# Fitting a minibinder to profilin

The surface we are looking at belongs to a plant profilin, a small actin-binding protein. A strand running through the site displays a methionine and an isoleucine, with a proline-bearing stretch of loop and helix on one side and lysines on the other. An 81-residue minibinder covers this patch with four strands and their neighbouring loops.

Here is the target: MSWQAYVDDHLMCDIDGNRLTAAAILGQDGSVWSQSATFPAFRLEEIAAILKDFDQPGTLAPTGLFLGGTKYMVIQGEAGAVIRGKKGSGGIIVKKTNQALIIGIYDEPLTPGQCNMIVERLGDYLIEQGL

And here is the starting binder: GYISAKNYLYIEKPDYDVAFAYNVKDGSLYAAILDNKTGEIVHIKLKEKKVTEDEAYKIVDEMIDYKEKGELDKFKKEMEQ

Modelled complex:
Amino acid sequence: MSWQAYVDDHLMCDIDGNRLTAAAILGQDGSVWSQSATFPAFRLEEIAAILKDFDQPGTLAPTGLFLGGTKYMVIQGEAGAVIRGKKGSGGIIVKKTNQALIIGIYDEPLTPGQCNMIVERLGDYLIEQGL
Amino acid sequence: GYISAKNYLYIEKPDYDVAFAYNVKDGSLYAAILDNKTGEIVHIKLKEKKVTEDEAYKIVDEMIDYKEKGELDKFKKEMEQ
Repeated sequence: MSWQAYVDDHLMCDIDGNRLTAAAILGQDGSVWSQSATFPAFRLEEIAAILKDFDQPGTLAPTGLFLGGTKYMVIQGEAGAVIRGKKGSGGIIVKKTNQALIIGIYDEPLTPGQCNMIVERLGDYLIEQGL
Repeated sequence: GYISAKNYLYIEKPDYDVAFAYNVKDGSLYAAILDNKTGEIVHIKLKEKKVTEDEAYKIVDEMIDYKEKGELDKFKKEMEQ
């Protein structure tokens, strides 16, 4: 399965008539392995800050999580594994695997839990593949 | 790290949401407040050093009380001193 098919078929999938707003799979150097057409242009510094929080949990607490210039309030994190952020009625979930970051962006009517299920399910699969 | 994912880590209210976490490197405690109408997020440093969970919840409760009274800016300035 191609990296684009993971984004198109497994992240941007239909969930009760709804879809994520955007999704991507990045290398941990910030390189784009694949992304939805809707994924915002981002800066490498934003990815570096996210990775720093995975290494040292809570380092985003003073400033928030930025992606594509959009600021999210970090609401939850699992050390080295997941960071979840919220903005308005929507949010972002970042799942870290051995070699990648899986990013899902959502808004109403999707819930944080639905986005988390989609992103983490793929993340766990890739971890099992050594990725 | 982040304080527990129970109700105290993330509090949803009709007009705003609150989250808080420790910076693991220095132990400082922060809150973030999201205005649900504007999408604006304010970050406030609550403490310089790690405190007990009970102390953290007291500070957050006080912050929420200021926010409910329309005095969040005052609270933020007081915490910065």

Every structure and effect we discuss is a model's prediction, and none has been checked in the laboratory. Each step makes a change to the best design so far, which we call the template.

## 1. Leucine in place of Tyr22

In the variant with leucine in place of Tyr22, predicted recognition of the target is poorer. The tyrosine, on the binder's second strand, only grazes profilin's Pro57 and Gly58. The variant cannot be placed reliably on the target, and such light contacts do not explain the loss.

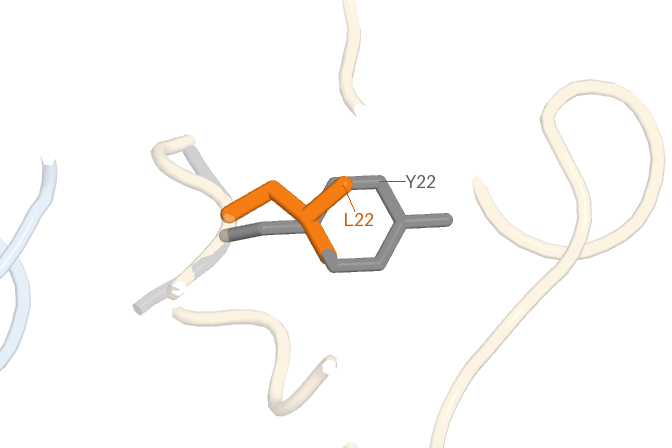
Leucine (orange) in place of Tyr22 (gray) is overlaid on the template's pose, with target residues, elsewhere blue, too distant to draw. The close-ups each come from a single predicted structure, whose polar contacts are dashed; the text follows the consensus of the predictions, so the two can differ.

## 2. Arginine in place of Lys25

What happens to predicted binding with arginine in place of Lys25 is that it goes down. This loop lysine brushes the target's Gln56, and the arginine version finds no convincing position. Both are positively charged, so the difference may lie in arginine's broader tip.

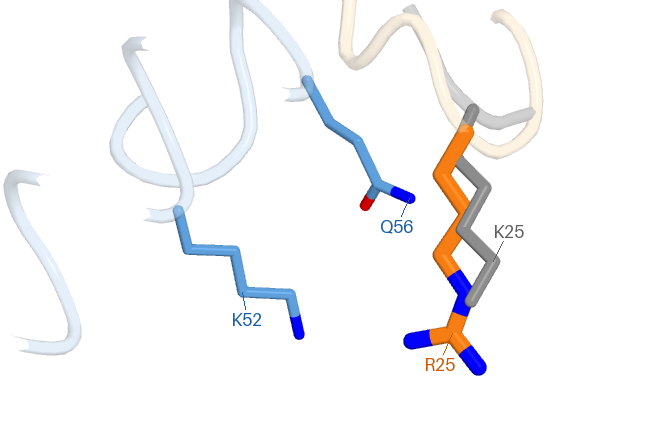
Arginine in place of Lys25 appears with target Lys52 and Gln56.

## 3. Glutamine in place of Tyr22

Against the target, the variant with glutamine in place of Tyr22 is predicted to perform worse than the template. Its placement is uncertain. Neither a polar side chain nor greasy leucine stands in for the tyrosine, which suggests that the ring itself matters.

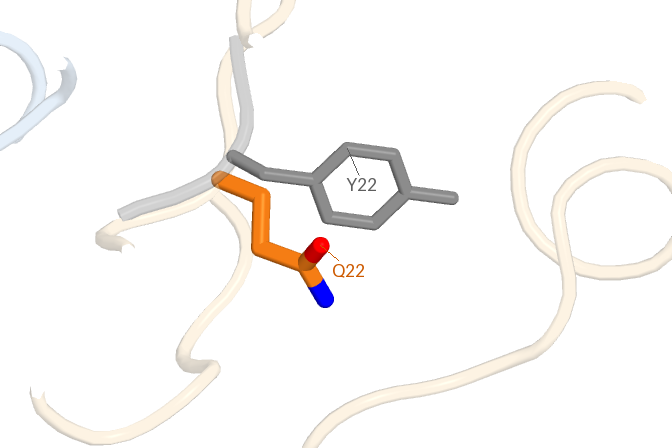
Glutamine in place of Tyr22 is shown with no target residue near enough to draw.

## 4. Tyrosine in place of His43

The form with tyrosine in place of His43 is expected to grip the target far less tightly. From the fourth strand, the histidine rests against profilin's Pro62 and Thr63 and hydrogen-bonds to its Lys71 and the backbone of its Gly64. No dependable arrangement emerges for tyrosine, which is probably too long to reproduce that polar fit.

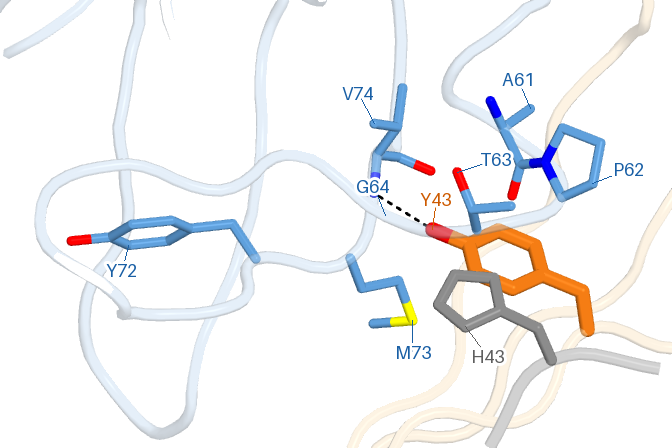
Tyrosine in place of His43 appears with target Ala61 through Gly64 and Tyr72 through Val74.

## 5. Tryptophan in place of Gly1

With tryptophan in place of Gly1, the modelled target is engaged less well than by the template. The glycine, at the very start of the binder, just skims profilin's Pro57. A large ring could in principle cover more surface, but the resulting complex is too uncertain to show new contacts or explain the decline.

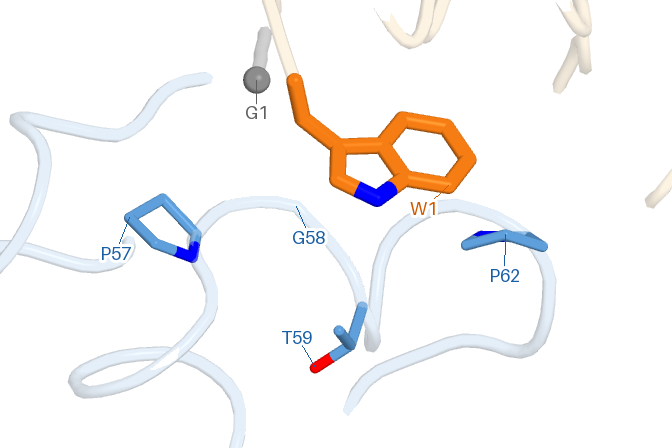
Tryptophan in place of Gly1 is drawn with target Pro57, Gly58, Thr59 and Pro62.

## 6. Tyrosine in place of Ile41

With tyrosine in place of Ile41, predicted binding falls sharply. This fourth-strand isoleucine lies against the target's Lys71, Tyr72 and Met73, and its backbone hydrogen-bonds to that lysine. The variant has no trustworthy placement. Plausibly, a compact branched side chain lets the strand approach closely, while a long ring holds it off.

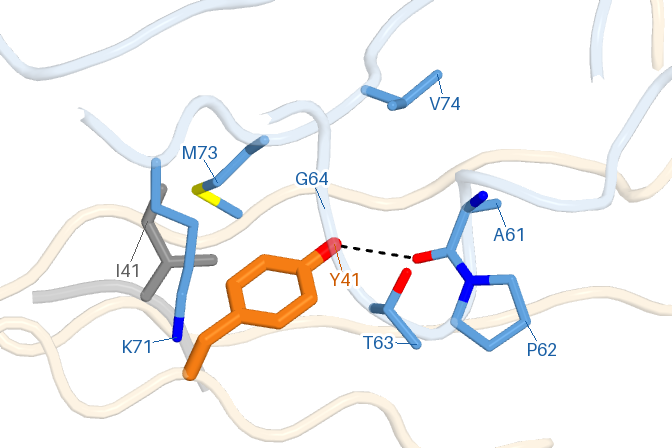
Tyrosine in place of Ile41 appears among target residues including Pro62, Lys71 and Met73.

## 7. Isoleucine in place of Tyr22

In the variant with isoleucine in place of Tyr22, computed recognition is much poorer. Isoleucine usually suits a strand, yet here too the bound position is unresolved. Since the tyrosine hardly reaches profilin, we might infer that it supports the binder's own fold in a way that leucine, glutamine and isoleucine cannot.

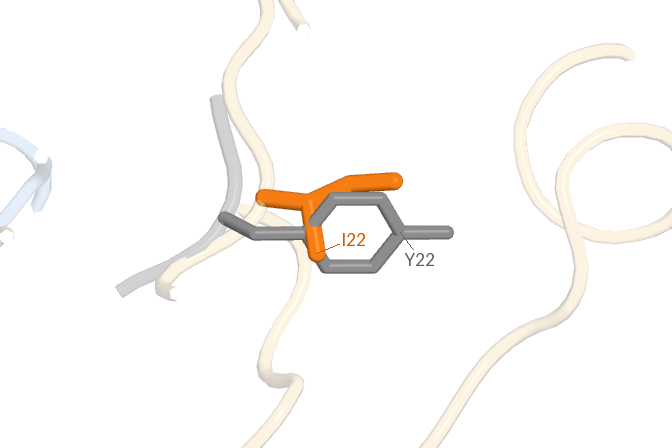
Isoleucine in place of Tyr22 is overlaid on the template's pose, with no target residue within drawing range.

## 8. Lysine in place of Ala32

What happens to modelled binding with lysine in place of Ala32 is that it drops steeply. The alanine, on the third strand, sets its methyl group against profilin's Met73. We get no credible complex with lysine, presumably because a long, charged side chain lacks both room and water there.

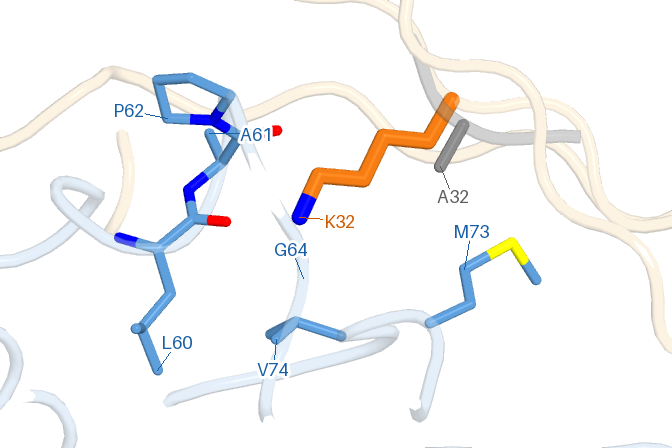
Lysine in place of Ala32 is overlaid on the template's pose, near target residues including Ala61, Pro62 and Met73.

## 9. Aspartate in place of Gly39

Against the target, the variant with aspartate in place of Gly39 is predicted to perform better than the template. On the fourth strand, the glycine grazes profilin's Lys87, and the aspartate lightly touches both that lysine and the adjacent Gly88. Elsewhere, the binder's Tyr8 gains contact with target Gln76. A negative charge near a lysine may help, although no salt bridge appears. We carry Asp39 forward.

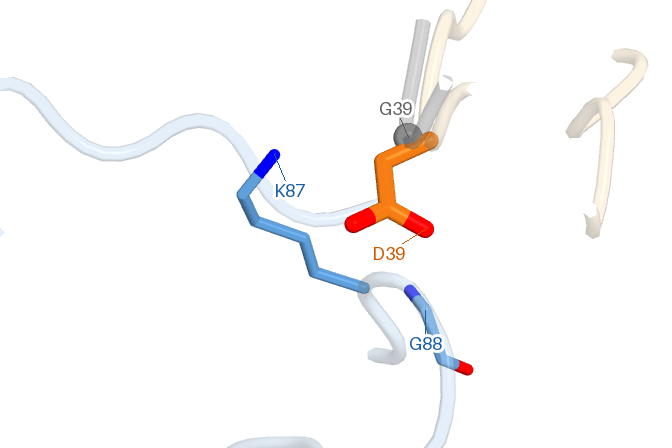
Aspartate in place of Gly39 is shown beside target Lys87 and Gly88.

## 10. Aspartate in place of Tyr30

The form with aspartate in place of Tyr30 is expected to grip less tightly. The third-strand tyrosine leans on profilin's Ala61 and Pro62. With aspartate, the binder sits differently, and the new residue meets target Ile75 and Gln76, hydrogen-bonding to the latter's backbone. Aromatic rings pair well with proline, so the change may remove an anchor for the original orientation.

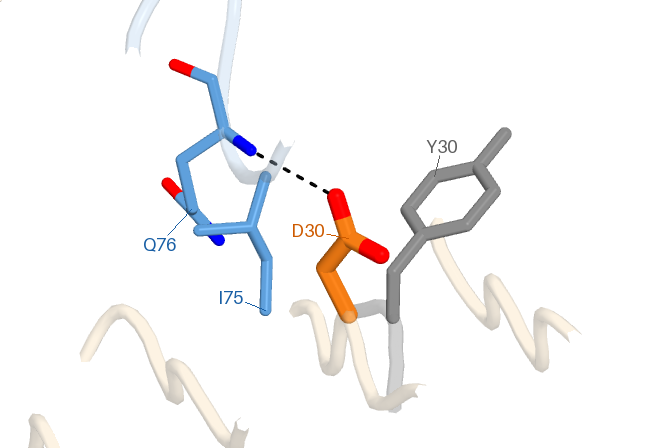
Aspartate in place of Tyr30 appears with target Ile75 and Gln76, the old binder superimposed on the new pose.

## 11. Arginine in place of Tyr30

With arginine in place of Tyr30, the prediction is that the target is engaged far less well than by the template. This time no orientation is convincing. With both charges faring poorly, the nonpolar patch at profilin's Ala61 and Pro62 seems to prefer a neutral ring.

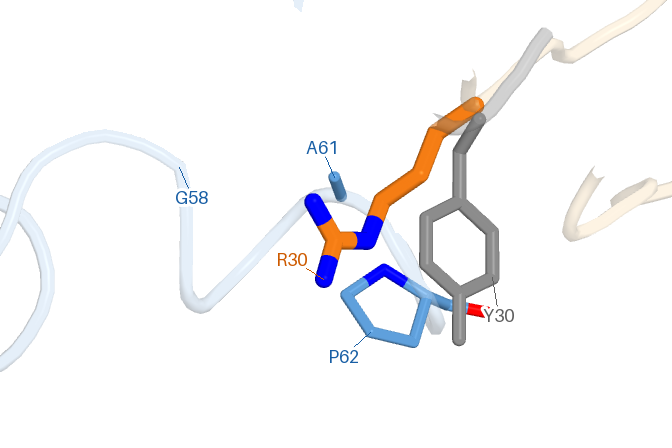
Arginine in place of Tyr30 is overlaid on the template's pose beside target Gly58, Ala61 and Pro62.

## 12. Lysine in place of Tyr10

With lysine in place of Tyr10, computed binding falls a long way. This first-strand tyrosine covers the target's Met73 and Ile75 and hydrogen-bonds to its Lys86. We cannot say where the variant sits, but it likely gives up hydrophobic cover while bringing positive charges together.

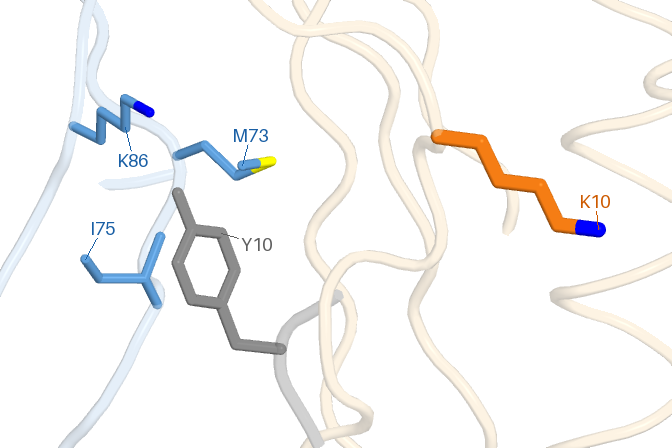
Lysine in place of Tyr10 is overlaid on the template's pose with target Met73, Ile75 and Lys86.

## 13. Tyrosine in place of Ala21

In the variant with tyrosine in place of Ala21, predicted recognition is far poorer. The second-strand alanine makes only glancing contact with profilin's Ala61, and tyrosine yields no well-defined complex. A light contact need not mean spare room, and the ring probably crowds the target.

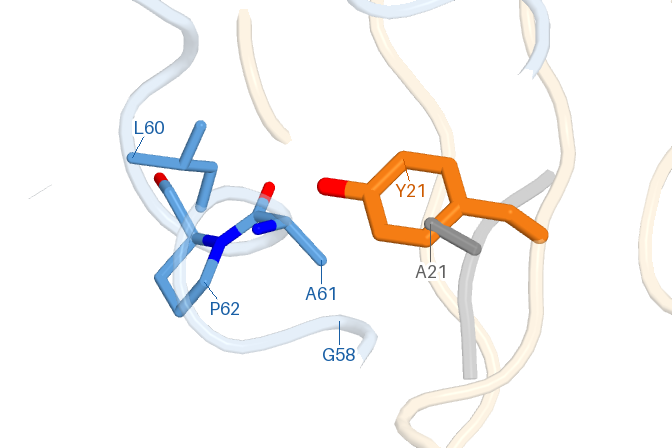
Tyrosine in place of Ala21 is overlaid on the template's pose with target Gly58, Leu60, Ala61 and Pro62.

## 14. Glutamate in place of Val24

What happens to predicted binding with glutamate in place of Val24 is that it goes up. The loop valine touches profilin's Gln56 and Pro57, with a backbone-to-backbone hydrogen bond to the proline. Glutamate keeps that bond and the proline contact but lets go of Gln56. A charged group may suit this edge of the site, though the contacts do not explain the gain. Glu24 joins Asp39 in the template.

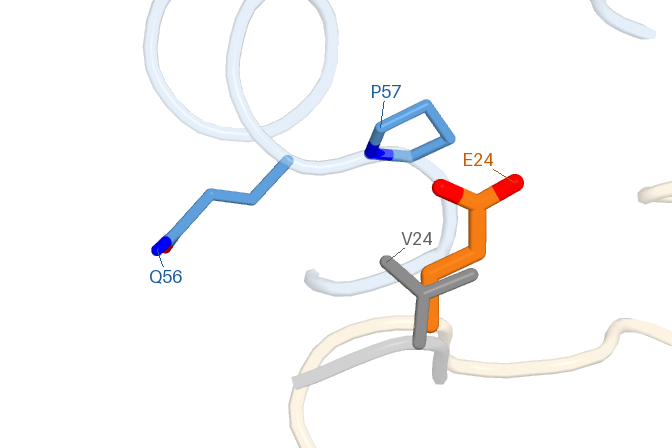
Glutamate in place of Val24 is drawn with target Gln56 and Pro57.

## 15. Histidine in place of Tyr8

Against the target, the variant with histidine in place of Tyr8 is modelled as performing far worse than the template. The loop tyrosine lies on profilin's Gln76 and Gly77, whereas histidine contacts its Ile75 and Gln76. The larger ring may cover this stretch better, but so modest a shift hardly accounts for the size of the loss.

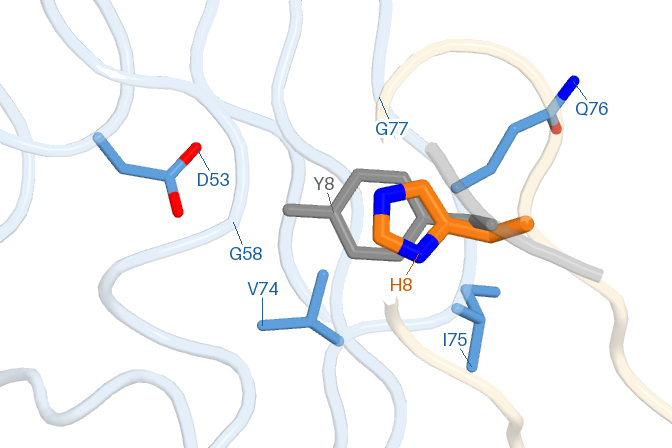
Histidine in place of Tyr8 appears with target residues including Ile75, Gln76 and Gly77.

## 16. Tyrosine in place of Asp17

The form with tyrosine in place of Asp17 is predicted to grip much less tightly. The second-strand aspartate makes a salt bridge with profilin's Lys86, while tyrosine simply rests against that lysine and target Met73.

The effects spread through the binder: Glu12 loses its own bridge to target Lys86, and Tyr10 loses both its hydrogen bond to that lysine and its contact with target Met73. The binder's Asn7 now reaches profilin's Pro57, but added packing apparently cannot replace the polar network.

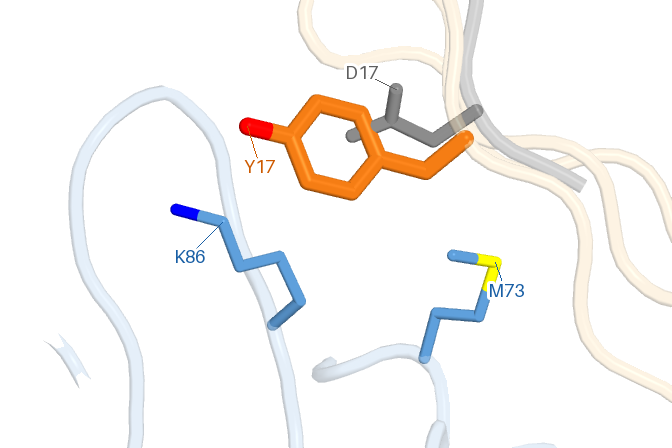
Tyrosine in place of Asp17 is shown with target Met73 and Lys86.

## 17. Tryptophan in place of Ile41

With tryptophan in place of Ile41, the target is expected to be engaged far less well than by the template. Isoleucine's fit against profilin's Lys71, Tyr72 and Met73 gives way to an uncertain placement. Together with the earlier tyrosine, this suggests a space too tight for large aromatics.

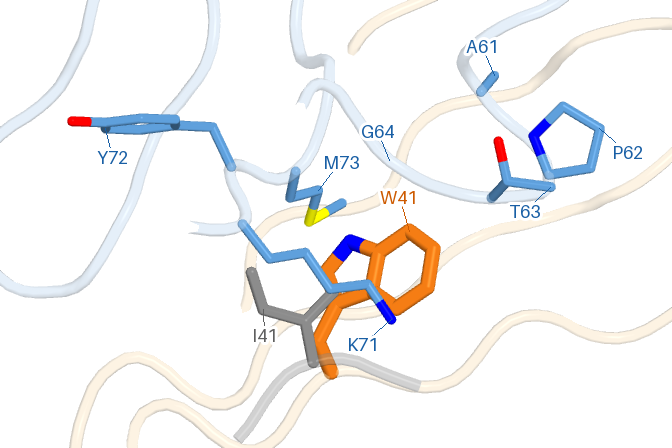
Tryptophan in place of Ile41 appears with target Ala61 through Gly64 and Lys71 through Met73.

## 18. Serine in place of Ala32

With serine in place of Ala32, predicted binding rises. Serine keeps the contact with profilin's Met73, and the surrounding interface adjusts. The binder's Asn23 and Lys25 now touch target Thr59, and its Asp39 hydrogen-bonds to the backbone of target Gly88. Meanwhile, binder Tyr10, Ala21 and His43 lose packing against target Met73, Ala61 and Gly64, respectively. Unlike lysine, serine is presumably small enough to fit, and the gain may come from this resettling. We keep it.

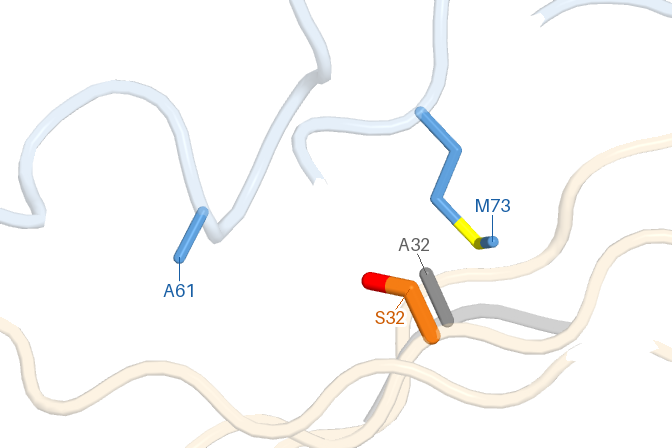
Serine in place of Ala32 is drawn with target Ala61 and Met73.

## What profilin asks of a binder

The best design combines aspartate in place of Gly39, glutamate in place of Val24 and serine in place of Ala32. It is predicted to bind far better than the starting design, with a confidently modelled interface.

Here is its sequence: GYISAKNYLYIEKPDYDVAFAYNEKDGSLYASILDNKTDEIVHIKLKEKKVTEDEAYKIVDEMIDYKEKGELDKFKKEMEQ

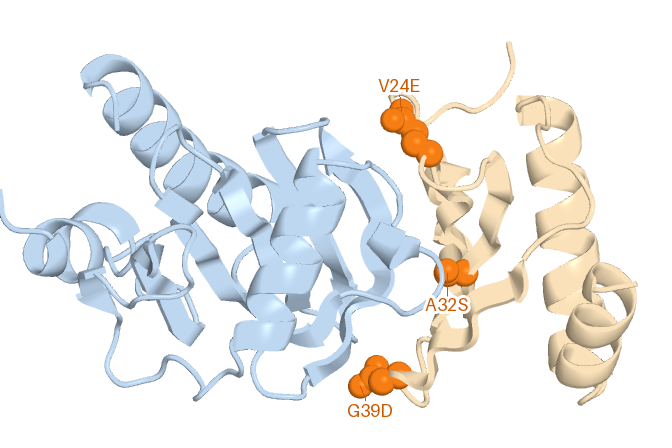
The final complex shows profilin in pale blue and the binder in pale orange, with the changed side chains Glu24, Ser32 and Asp39 as orange spheres.

Over profilin's Met73 and Ile75, the predictions favor close, mostly nonpolar cover from the binder's Tyr10, Ala19, Leu34 and Ile41, with a small serine at position 32. Around the target's Lys86, they favor salt bridges from binder Glu12 and Asp17 and a hydrogen bond from Tyr10, with Asp39 reaching the target backbone nearby.

Along the proline-bearing side, they favor the binder's Tyr30 against target Pro62, its His43 hydrogen-bonding to target Lys71 and the neighbouring backbone, and its Glu24 holding target Pro57 through a backbone bond. Tyrosine is also preferred at binder positions 8 and 22, even though the latter scarcely meets profilin.

What they discourage in the binder is extra bulk at positions 21, 32, 41 and 43, a charge replacing the ring at 10 or 30, and trading the salt bridge at 17 for packing.